# Fitting a nanobody to a family 4 glycosyltransferase

An isoleucine on a helix lay at the heart of this site, with a hydrophobic patch on one side and acidic residues on the other. The target was a glycosyltransferase family 4 protein from the Microgenomates group, and the binder was a nanobody. Every structure and binding effect described here was computed, not measured.

Target sequence: MKVAIVHDYIKEYGGAERVLEALHEIWPEAPVFTTVYYPQFLGPHRERFANWDIRTSFLQKVPFGYKLISPFRILTPFIFEQFDFSSFDTVIVSQTGAYFPNMIRVGKDTTHFWAKSGCVYC

Starting nanobody: QVQLVESGGGLVQAGDSLRLSCAASGRPLSDAASGWFRQALGKEREFVAVIFDPPGFTYYTDSVKGRFTISRDNAKNTVYLQMNSLKPEDTAVYYCARYEYAYASPRDSDDAEAYWGQGTQVTVSS

Folding the sequences together gives this model.
């Protein structure tokens, strides 16, 4: 079973990232699709993600994008729509409440689930 | 309260150009992000173009790359969409969205959202 995990963004480590980490422990080979990844701001938690397959969006290219996390919301539904999950059997969405990871598109044969603070695909 | 007003839409022929404008009323906005979205009859709203400023970074949906240009005039507090080589497939209501710079994390349950205009119709006949 090929699993992908989706998360709003990775810059800070809190309750939502603890859920993300628990999901990745269950499926350690699953790529994590996220808008942006800024490990330089994770402090002591940086090493938790060091060997993960993290796939980012074009927002990663925005200069000083780590200062624009709130303004990125203007575009994040489109970002999640553009990820290609056609090669995965299951997609698990780990939501922080910040962005719109529910806007993902999956094929007919792909099962998708939500995981946020107590919710799998709401 | 701030309201966004789009203007510059209309009925044109394929190959024509239009420039859409998005002005803020009330007070000037200090945008960190501004964008254009569109909704054709019977379809979901889709992304067209965005600009993040201060870096001045622009991005376009594939179907409009090379034909459309987003820009800002800070002195007029107005966001523009220059639409060249228009096609019938560009027919839609076009909406402007503008998002002010804020320090708060979007996880913090604040009510910060983009301001949206009411839309302007663009119709491109063959």
């Amino acid at each position: 079973m090929k699993v992908a995990i989706v998360h709003d963004y990775i810059k800070e480590y809190g309750g939502a990232e603890r859920v993300l980490e628990a999901l990745h422990e269950i499926w350690p080979e699953a790529p994590v699709f996220t808008t942006v990844y800024y490990p330089q701001f994770l402090g002591p938690h940086r090493e938790r993600f060091a060997n993960w397959d993290i796939r980012t969006s074009f927002l990663q290219k925005v200069p000083f994008g780590y200062k624009l996390i709130s303004p990125f919301r203007i575009l994040t539904p489109f970002i999640f729509e553009q990820f290609d999950f056609s090669s995965f059997d299951t997609v698990i969405v780990s939501q922080t409440g910040a962005y719109f990871p529910n806007m993902i598109r999956v094929g007919k044969d792909t099962t998708h689930f939500w995981a946020k603070s107590g919710c799998v695909y709401c | 309260q701030v309201q966004l007003v789009e203007s510059g839409g209309g009925l044109v022929q394929a190959g024509d150009s239009l420039r859409l404008s998005c002005a803020a009323s009330g007070r000037p906005l200090s945008d960190a992000a501004s964008g254009w979205f569109r909704q054709a009859l019977g379809k979901e709203r889709e992304f067209v173009a965005v600009i993040f400023d201060p870096p001045g970074f622009t991005y376009y949906t594939d179907s409009v790359k090379g034909r459309f240009t987003i820009s800002r005039d800070n002195a007029k507090n107005t966001v523009y969409l220059q639409m060249n080589s228009l096609k019938p497939e560009d027919t839609a209501v076009y909406y402007c969205a503008r998002y002010e710079y804020a320090y708060a994390s979007p996880r913090d349950s604040d009510d910060a959202e983009a301001y949206w205009g009411q839309g302007t119709q663009v119709t491109v006949s063959s």

Numbered sequentially along each chain, rather than by an antibody scheme, that isoleucine was target Ile74, and binder Ala33, Phe37 and Ala97 lay against it. CDR2 covered the patch around target Phe58, Pro63 and Leu75, while CDR3 reached past Ser70 to the target's Glu12 and Glu17. All changes were made in the nanobody.

## 1. Arg107→Gly and Asp108→Glu

In CDR3, Arg107 formed salt bridges with target Glu12 and Glu17, hydrogen-bonded to Tyr9 and lay against Thr96; binder Asp108 had no lasting partner. Changing them to glycine and glutamate was expected to reduce affinity. Neither new residue engaged the target, and a new salt bridge from binder Asp110 to target Arg73 apparently could not replace the arginine's network. The starting nanobody remained the working design.

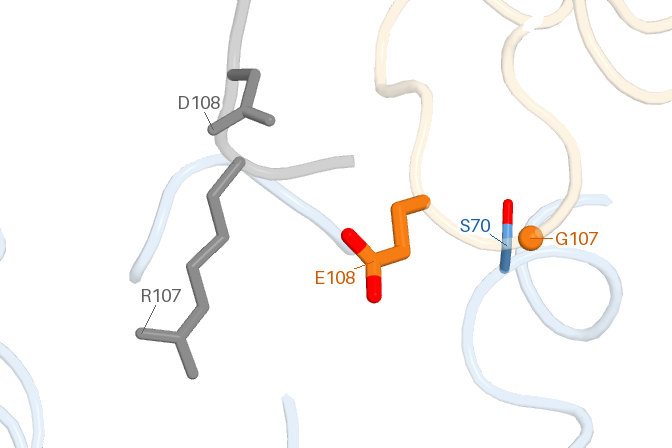
Arg107→Gly and Asp108→Glu near target Ser70, with the old binder laid onto the new pose, old side chains gray, new ones orange and target residues blue. Here and below, any dashes link polar atoms that lie close in one sampled model; only those that persist from model to model count as bonds in the text.

## 2. Val50→Leu

Val50 of CDR2 rested on target Leu75. Lengthening it to leucine was expected to reduce affinity sharply, and the nanobody could no longer be placed reliably. There was probably too little room for the extra carbon, and the valine stayed.

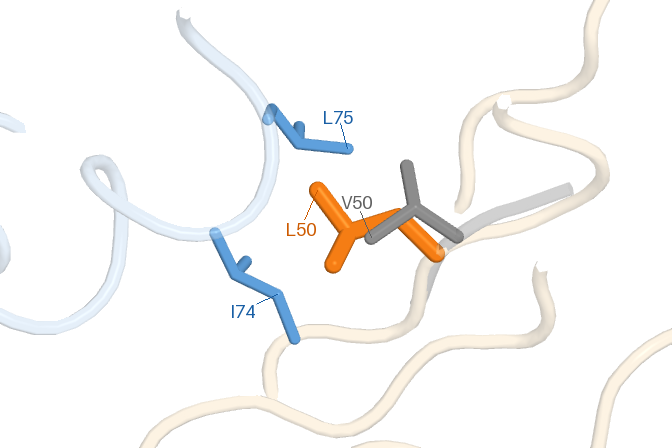
Val50→Leu beside target Ile74 and Leu75.

## 3. Tyr103→Phe and Asp108→Glu

This design removed the hydroxyl of Tyr103 and lengthened Asp108, CDR3 residues with no steady hold on the target. Predicted affinity was essentially unchanged, and the pair was not kept. The replacements made no lasting contacts either. This apparent tolerance of Glu108 pointed to the missing arginine as the problem in design 1.

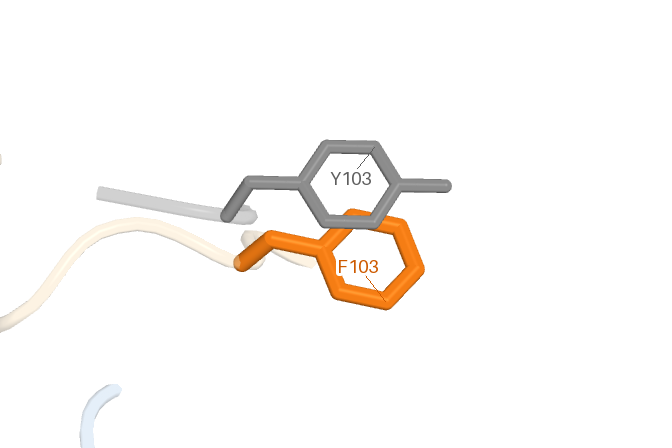
Tyr103→Phe, with no target residue near enough to draw.

## 4. Tyr59→Ser and Pro106→Leu

Serine replaced CDR2's Tyr59, which lay against target Phe58, and leucine replaced CDR3's Pro106, which nestled among target Ile69, Ser70 and Ala98. A large reduction in affinity was expected, and no convincing binding mode emerged. Lost aromatic packing, crowding by the leucine, or both could have been responsible. Neither change was carried forward.

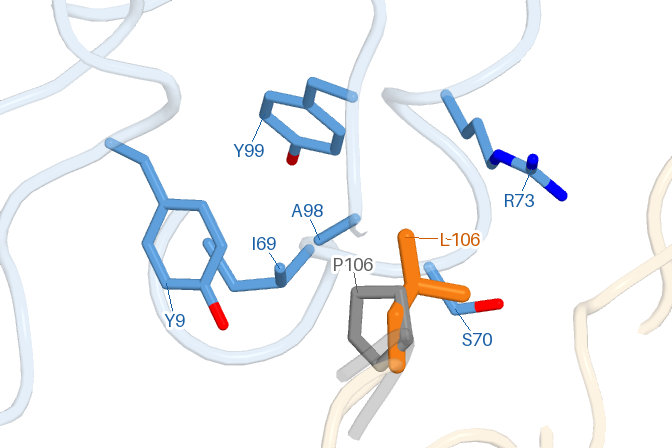
Pro106→Leu among target Tyr9, Ile69, Ser70, Arg73 and Ala98.

## 5. Ala104→Gly and Pro106→Gly

Two CDR3 residues became glycine: Ala104, whose backbone hydrogen-bonded to target Ser70, and Pro106, seated against target Ile69, Ser70 and Ala98. Together the changes were expected to enhance affinity, and this became the working design.

Gly104 only brushed target Lys67 and Ser70, and Gly106 grazed target Arg73. Farther away, binder Phe37 gained target Phe78 and binder Phe57 gained target Lys61, while binder Ala32 left target Pro71. A more flexible loop may have let the whole nanobody settle differently, though this design alone could not credit either glycine.

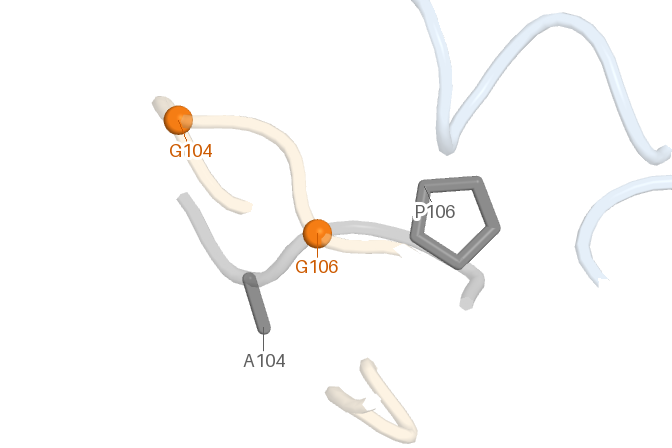
Ala104→Gly and Pro106→Gly, with the old binder laid onto the new pose and no target residue close enough to show.

## 6. Tyr59→Asp and Tyr99→Trp

Tyr59, against target Phe58, became aspartate, while CDR3's Tyr99, spanning target Ser70, Pro71 and Ile74, became tryptophan. The combination was expected to reduce affinity greatly and was set aside.

Asp59 still met target Phe58, and Trp99 hydrogen-bonded to the backbone of target Pro71 and reached Leu75. However, binder Phe37 and Ala97 both lost target Ile74. The larger ring may have displaced its neighbours, and a carboxylate is a poor partner for a phenyl ring, so either change could have hurt.

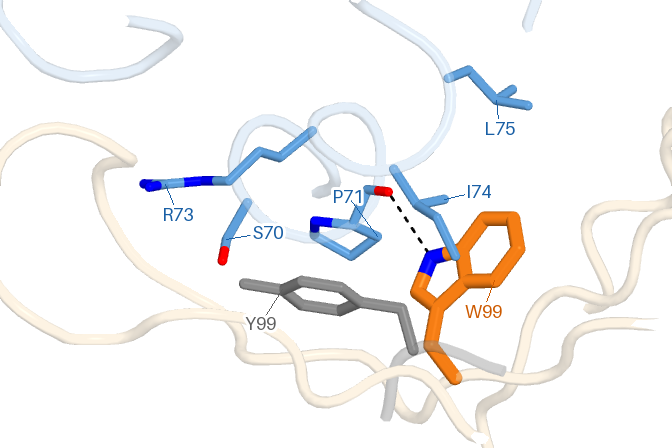
Tyr99→Trp against target Ser70, Pro71, Arg73, Ile74 and Leu75.

## 7. Tyr103→Phe

In the working design, Tyr103 now leaned on target Leu68. Removing its hydroxyl was expected to reduce affinity, so the tyrosine was retained. The phenylalanine lay against target Lys67 instead, and binder Phe37 lost target Leu75. Position 103 perhaps mattered more than in design 3 because it had joined the interface, but the contacts did not explain what the hydroxyl contributed.

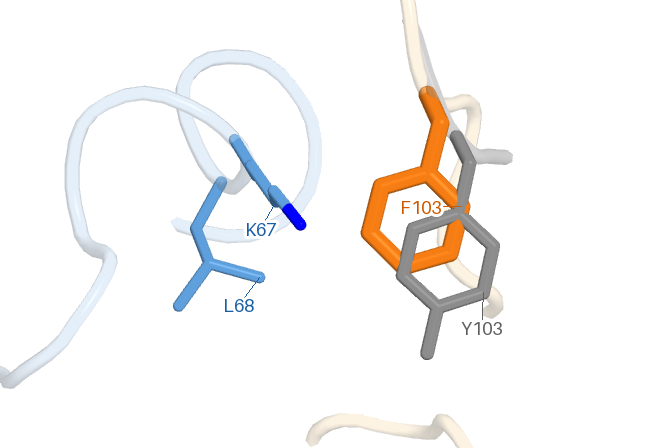
Tyr103→Phe beside target Lys67 and Leu68.

## 8. Phe52→Leu and Ser105→Trp

Leucine replaced CDR2's Phe52, which sat among target Leu59, Val62, Phe72 and Leu75. Tryptophan replaced CDR3's Ser105, which skimmed target Glu12 and Ile69. Expected affinity was much reduced, the complex had no dependable arrangement, and both changes were dropped. Plausibly, leucine underfilled a hydrophobic hollow, tryptophan crowded the loop, or both.

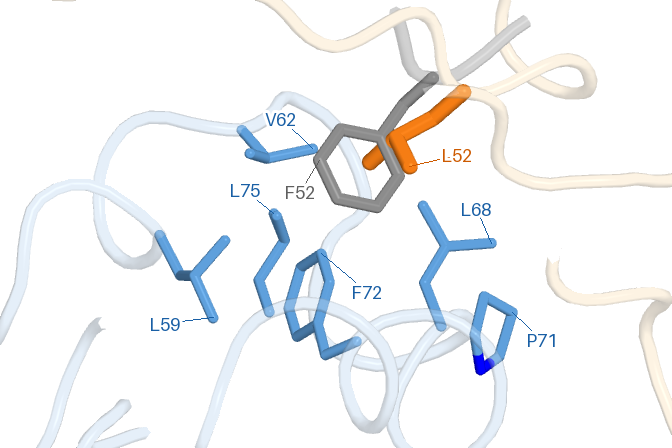
Phe52→Leu among target Leu59, Val62, Phe72 and Leu75.

## 9. Tyr99→Glu

Here glutamate took the place of the ring covering target Ser70, Pro71 and Ile74. This single change was expected to reduce affinity severely and was not kept. Glu99 lay along target Arg73 and Ile74 and hydrogen-bonded to the latter's backbone, but formed no salt bridge. The likely cost was trading a broad aromatic surface for a poorly compensated charge.

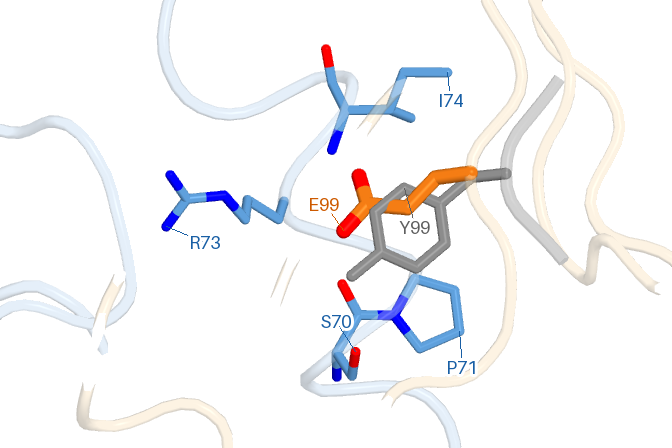
Tyr99→Glu near target Ser70, Pro71, Arg73 and Ile74.

## 10. Tyr59→Phe and Tyr99→Asn

Tyr59, beside target Phe58, lost its hydroxyl, and Tyr99, over target Ser70, Pro71 and Ile74, shrank to asparagine. The prediction was a steep reduction in affinity, with no trustworthy placement, so the working design stood. Losing the ring at position 99 would fit design 9 as an explanation, but Phe59 could have contributed too.

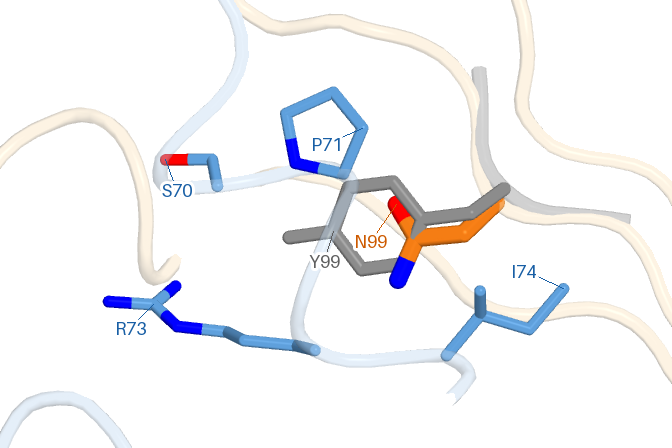
Tyr99→Asn laid onto the earlier design's pose, with target Ser70, Pro71, Arg73 and Ile74.

## 11. Gly106→Pro

Gly106, in only glancing contact with target Arg73, was changed back to proline. This was expected to enhance affinity and gave the new working design, which kept Gly104. The ring again fitted against target Ile69, Ser70 and Ala98, probably adding nonpolar packing while steadying the loop. The gain in design 5 therefore seemed to have come from Gly104, despite the loss of proline.

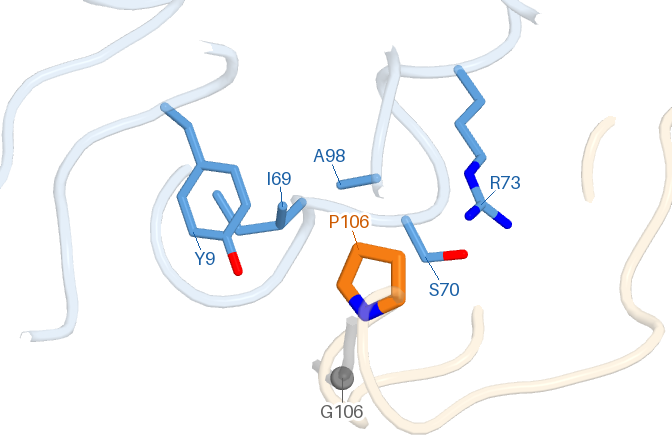
Gly106→Pro among target Tyr9, Ile69, Ser70, Arg73 and Ala98.

## 12. Ala33→Ile and Pro55→Phe

Larger hydrophobic residues replaced CDR1's Ala33, on target Ile74, and CDR2's Pro55, on target Pro63. The pair was expected to reduce affinity substantially and was discarded. Both positions kept their partners, with Ile33 adding target Pro71 and Phe72, and Phe55 adding target Phe64. The contacts thus did not explain the loss; crowding at the helix or an altered CDR2 turn might have.

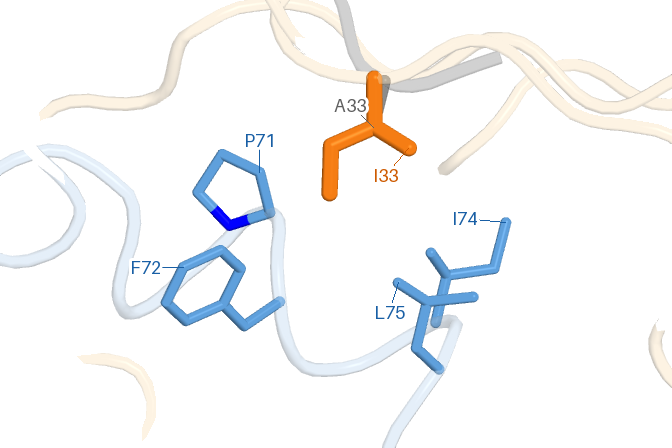
Ala33→Ile against target Pro71, Phe72, Ile74 and Leu75.

## 13. Tyr59→Ser

Tyr59, the partner of target Phe58, now became serine on its own. Affinity was expected to be greatly reduced, and the tyrosine stayed. Serine scarcely reached target Phe58, and binder Phe57 and Tyr103 lost target Lys61 and Lys67, respectively. The ring seemed to anchor this edge of the interface, and its loss may have been enough to account for design 4.

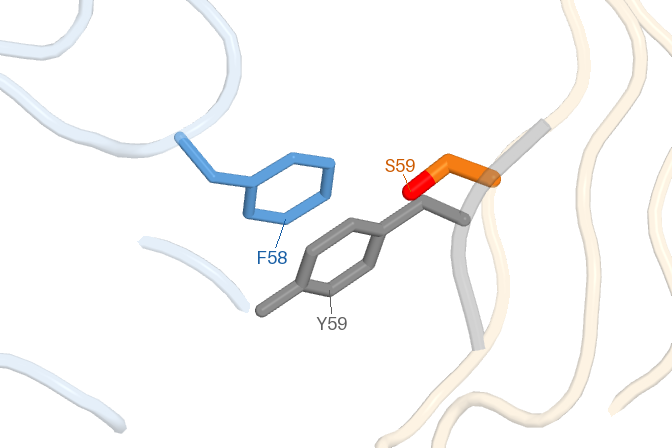
Tyr59→Ser beside target Phe58.

## 14. Ser34→Ile

Ser34 in CDR1 lay just within reach of target Ile74. An isoleucine there was expected to reduce affinity heavily and was not adopted. It touched target Ile74 just as lightly, while binder Ala33 gained target Pro71 and binder Tyr103 lost target Lys67. These small shifts offered no clear cause, though the branched side chain may have disturbed the nanobody's own packing.

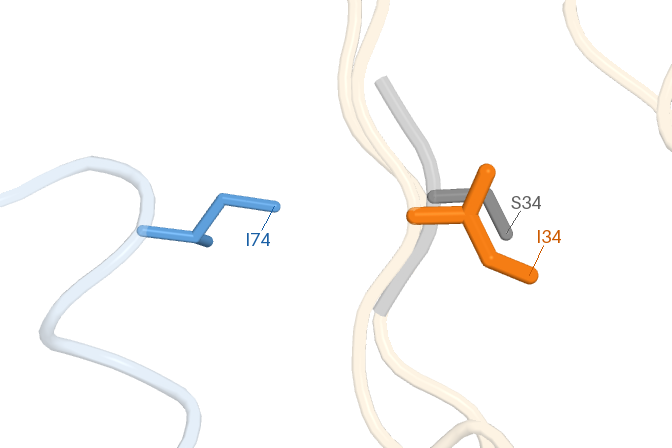
Ser34→Ile near target Ile74.

## 15. Tyr59→Phe and Arg107→Leu

Phenylalanine replaced Tyr59 at target Phe58, and leucine replaced the arginine that engaged target Tyr9, Glu12, Glu17 and Thr96. A major reduction in affinity was expected, the binding mode became uncertain, and neither change was kept. Leucine cannot pair with carboxylates, which made it a natural suspect, but Phe59 was never tested alone.

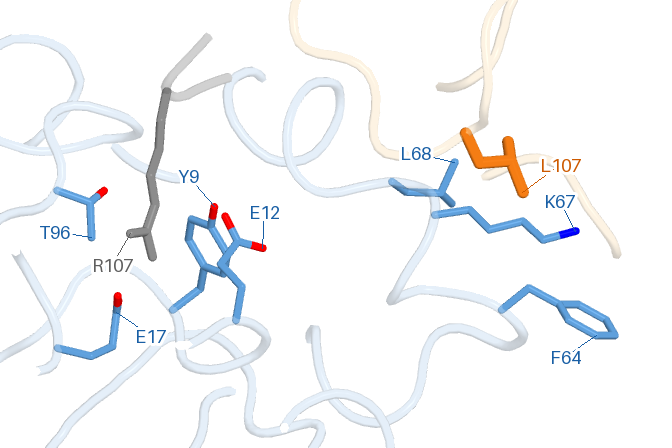
Arg107→Leu laid onto the earlier design's pose, near target Tyr9, Glu12, Glu17 and Thr96.

## 16. Phe52→Leu

Phe52, surrounded by target Leu59, Val62, Phe72 and Leu75, became leucine with no accompanying change. This was expected to reduce affinity, and phenylalanine was retained. Leu52 held target Val62 and Phe72 but lost Leu59 and Leu75, while binder Phe57 slid from target Lys61 and Pro63 toward Phe58. Leucine was apparently too small to span the hollow. The heavier loss in design 8 may have reflected Trp105 or the absence of Pro106 there.

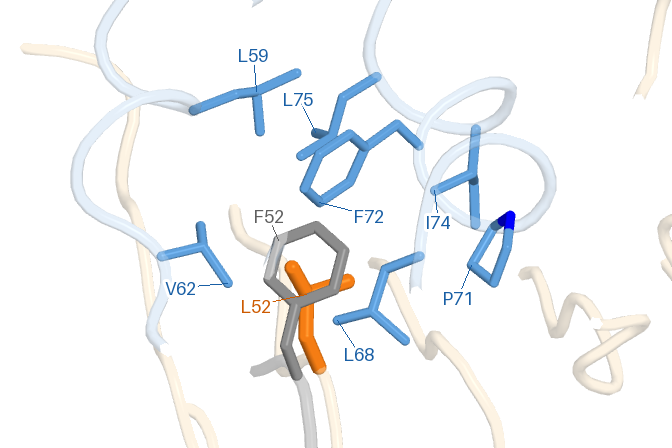
Phe52→Leu with target Leu59, Val62, Leu68, Phe72 and Leu75.

## What this target wants from a binder

Design 11 was the best overall. It differed from the start only by Ala104→Gly, yet that change was expected to enhance affinity greatly.

Final nanobody: QVQLVESGGGLVQAGDSLRLSCAASGRPLSDAASGWFRQALGKEREFVAVIFDPPGFTYYTDSVKGRFTISRDNAKNTVYLQMNSLKPEDTAVYYCARYEYAYGSPRDSDDAEAYWGQGTQVTVSS

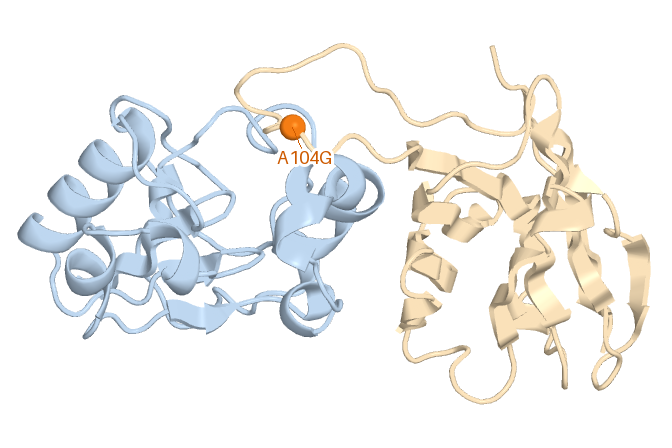
The final complex, with the target pale blue, the binder pale orange and the Ala104→Gly site as orange spheres.

The predictions favored aromatic residues across the target's hydrophobic face: binder Phe52 among Leu59, Val62, Phe72 and Leu75, binder Tyr59 on Phe58, and binder Tyr99 over Pro71 and Ile74. In the final model, that last tyrosine also hydrogen-bonded to target Ser70 and Arg73. Binder Phe37, Phe47 and Phe57 completed the surface, and binder Glu44 paired with target Arg105, though none of these was varied.

In CDR3, they favored tyrosine at 103, proline at 106 and glycine at 104, the last probably for backbone freedom rather than any contact. Arginine at 107 appeared to suit the target's Glu12 and Glu17, although it was only ever changed alongside another residue.

They argued against extra bulk at binder positions 34 and 50, smaller side chains at 52 and 59, and a negative charge at 99. Enlarging 33 and 55 together fared poorly as well, so around target Ile74 and Leu75 the predictions favored keeping the binder's small residues small.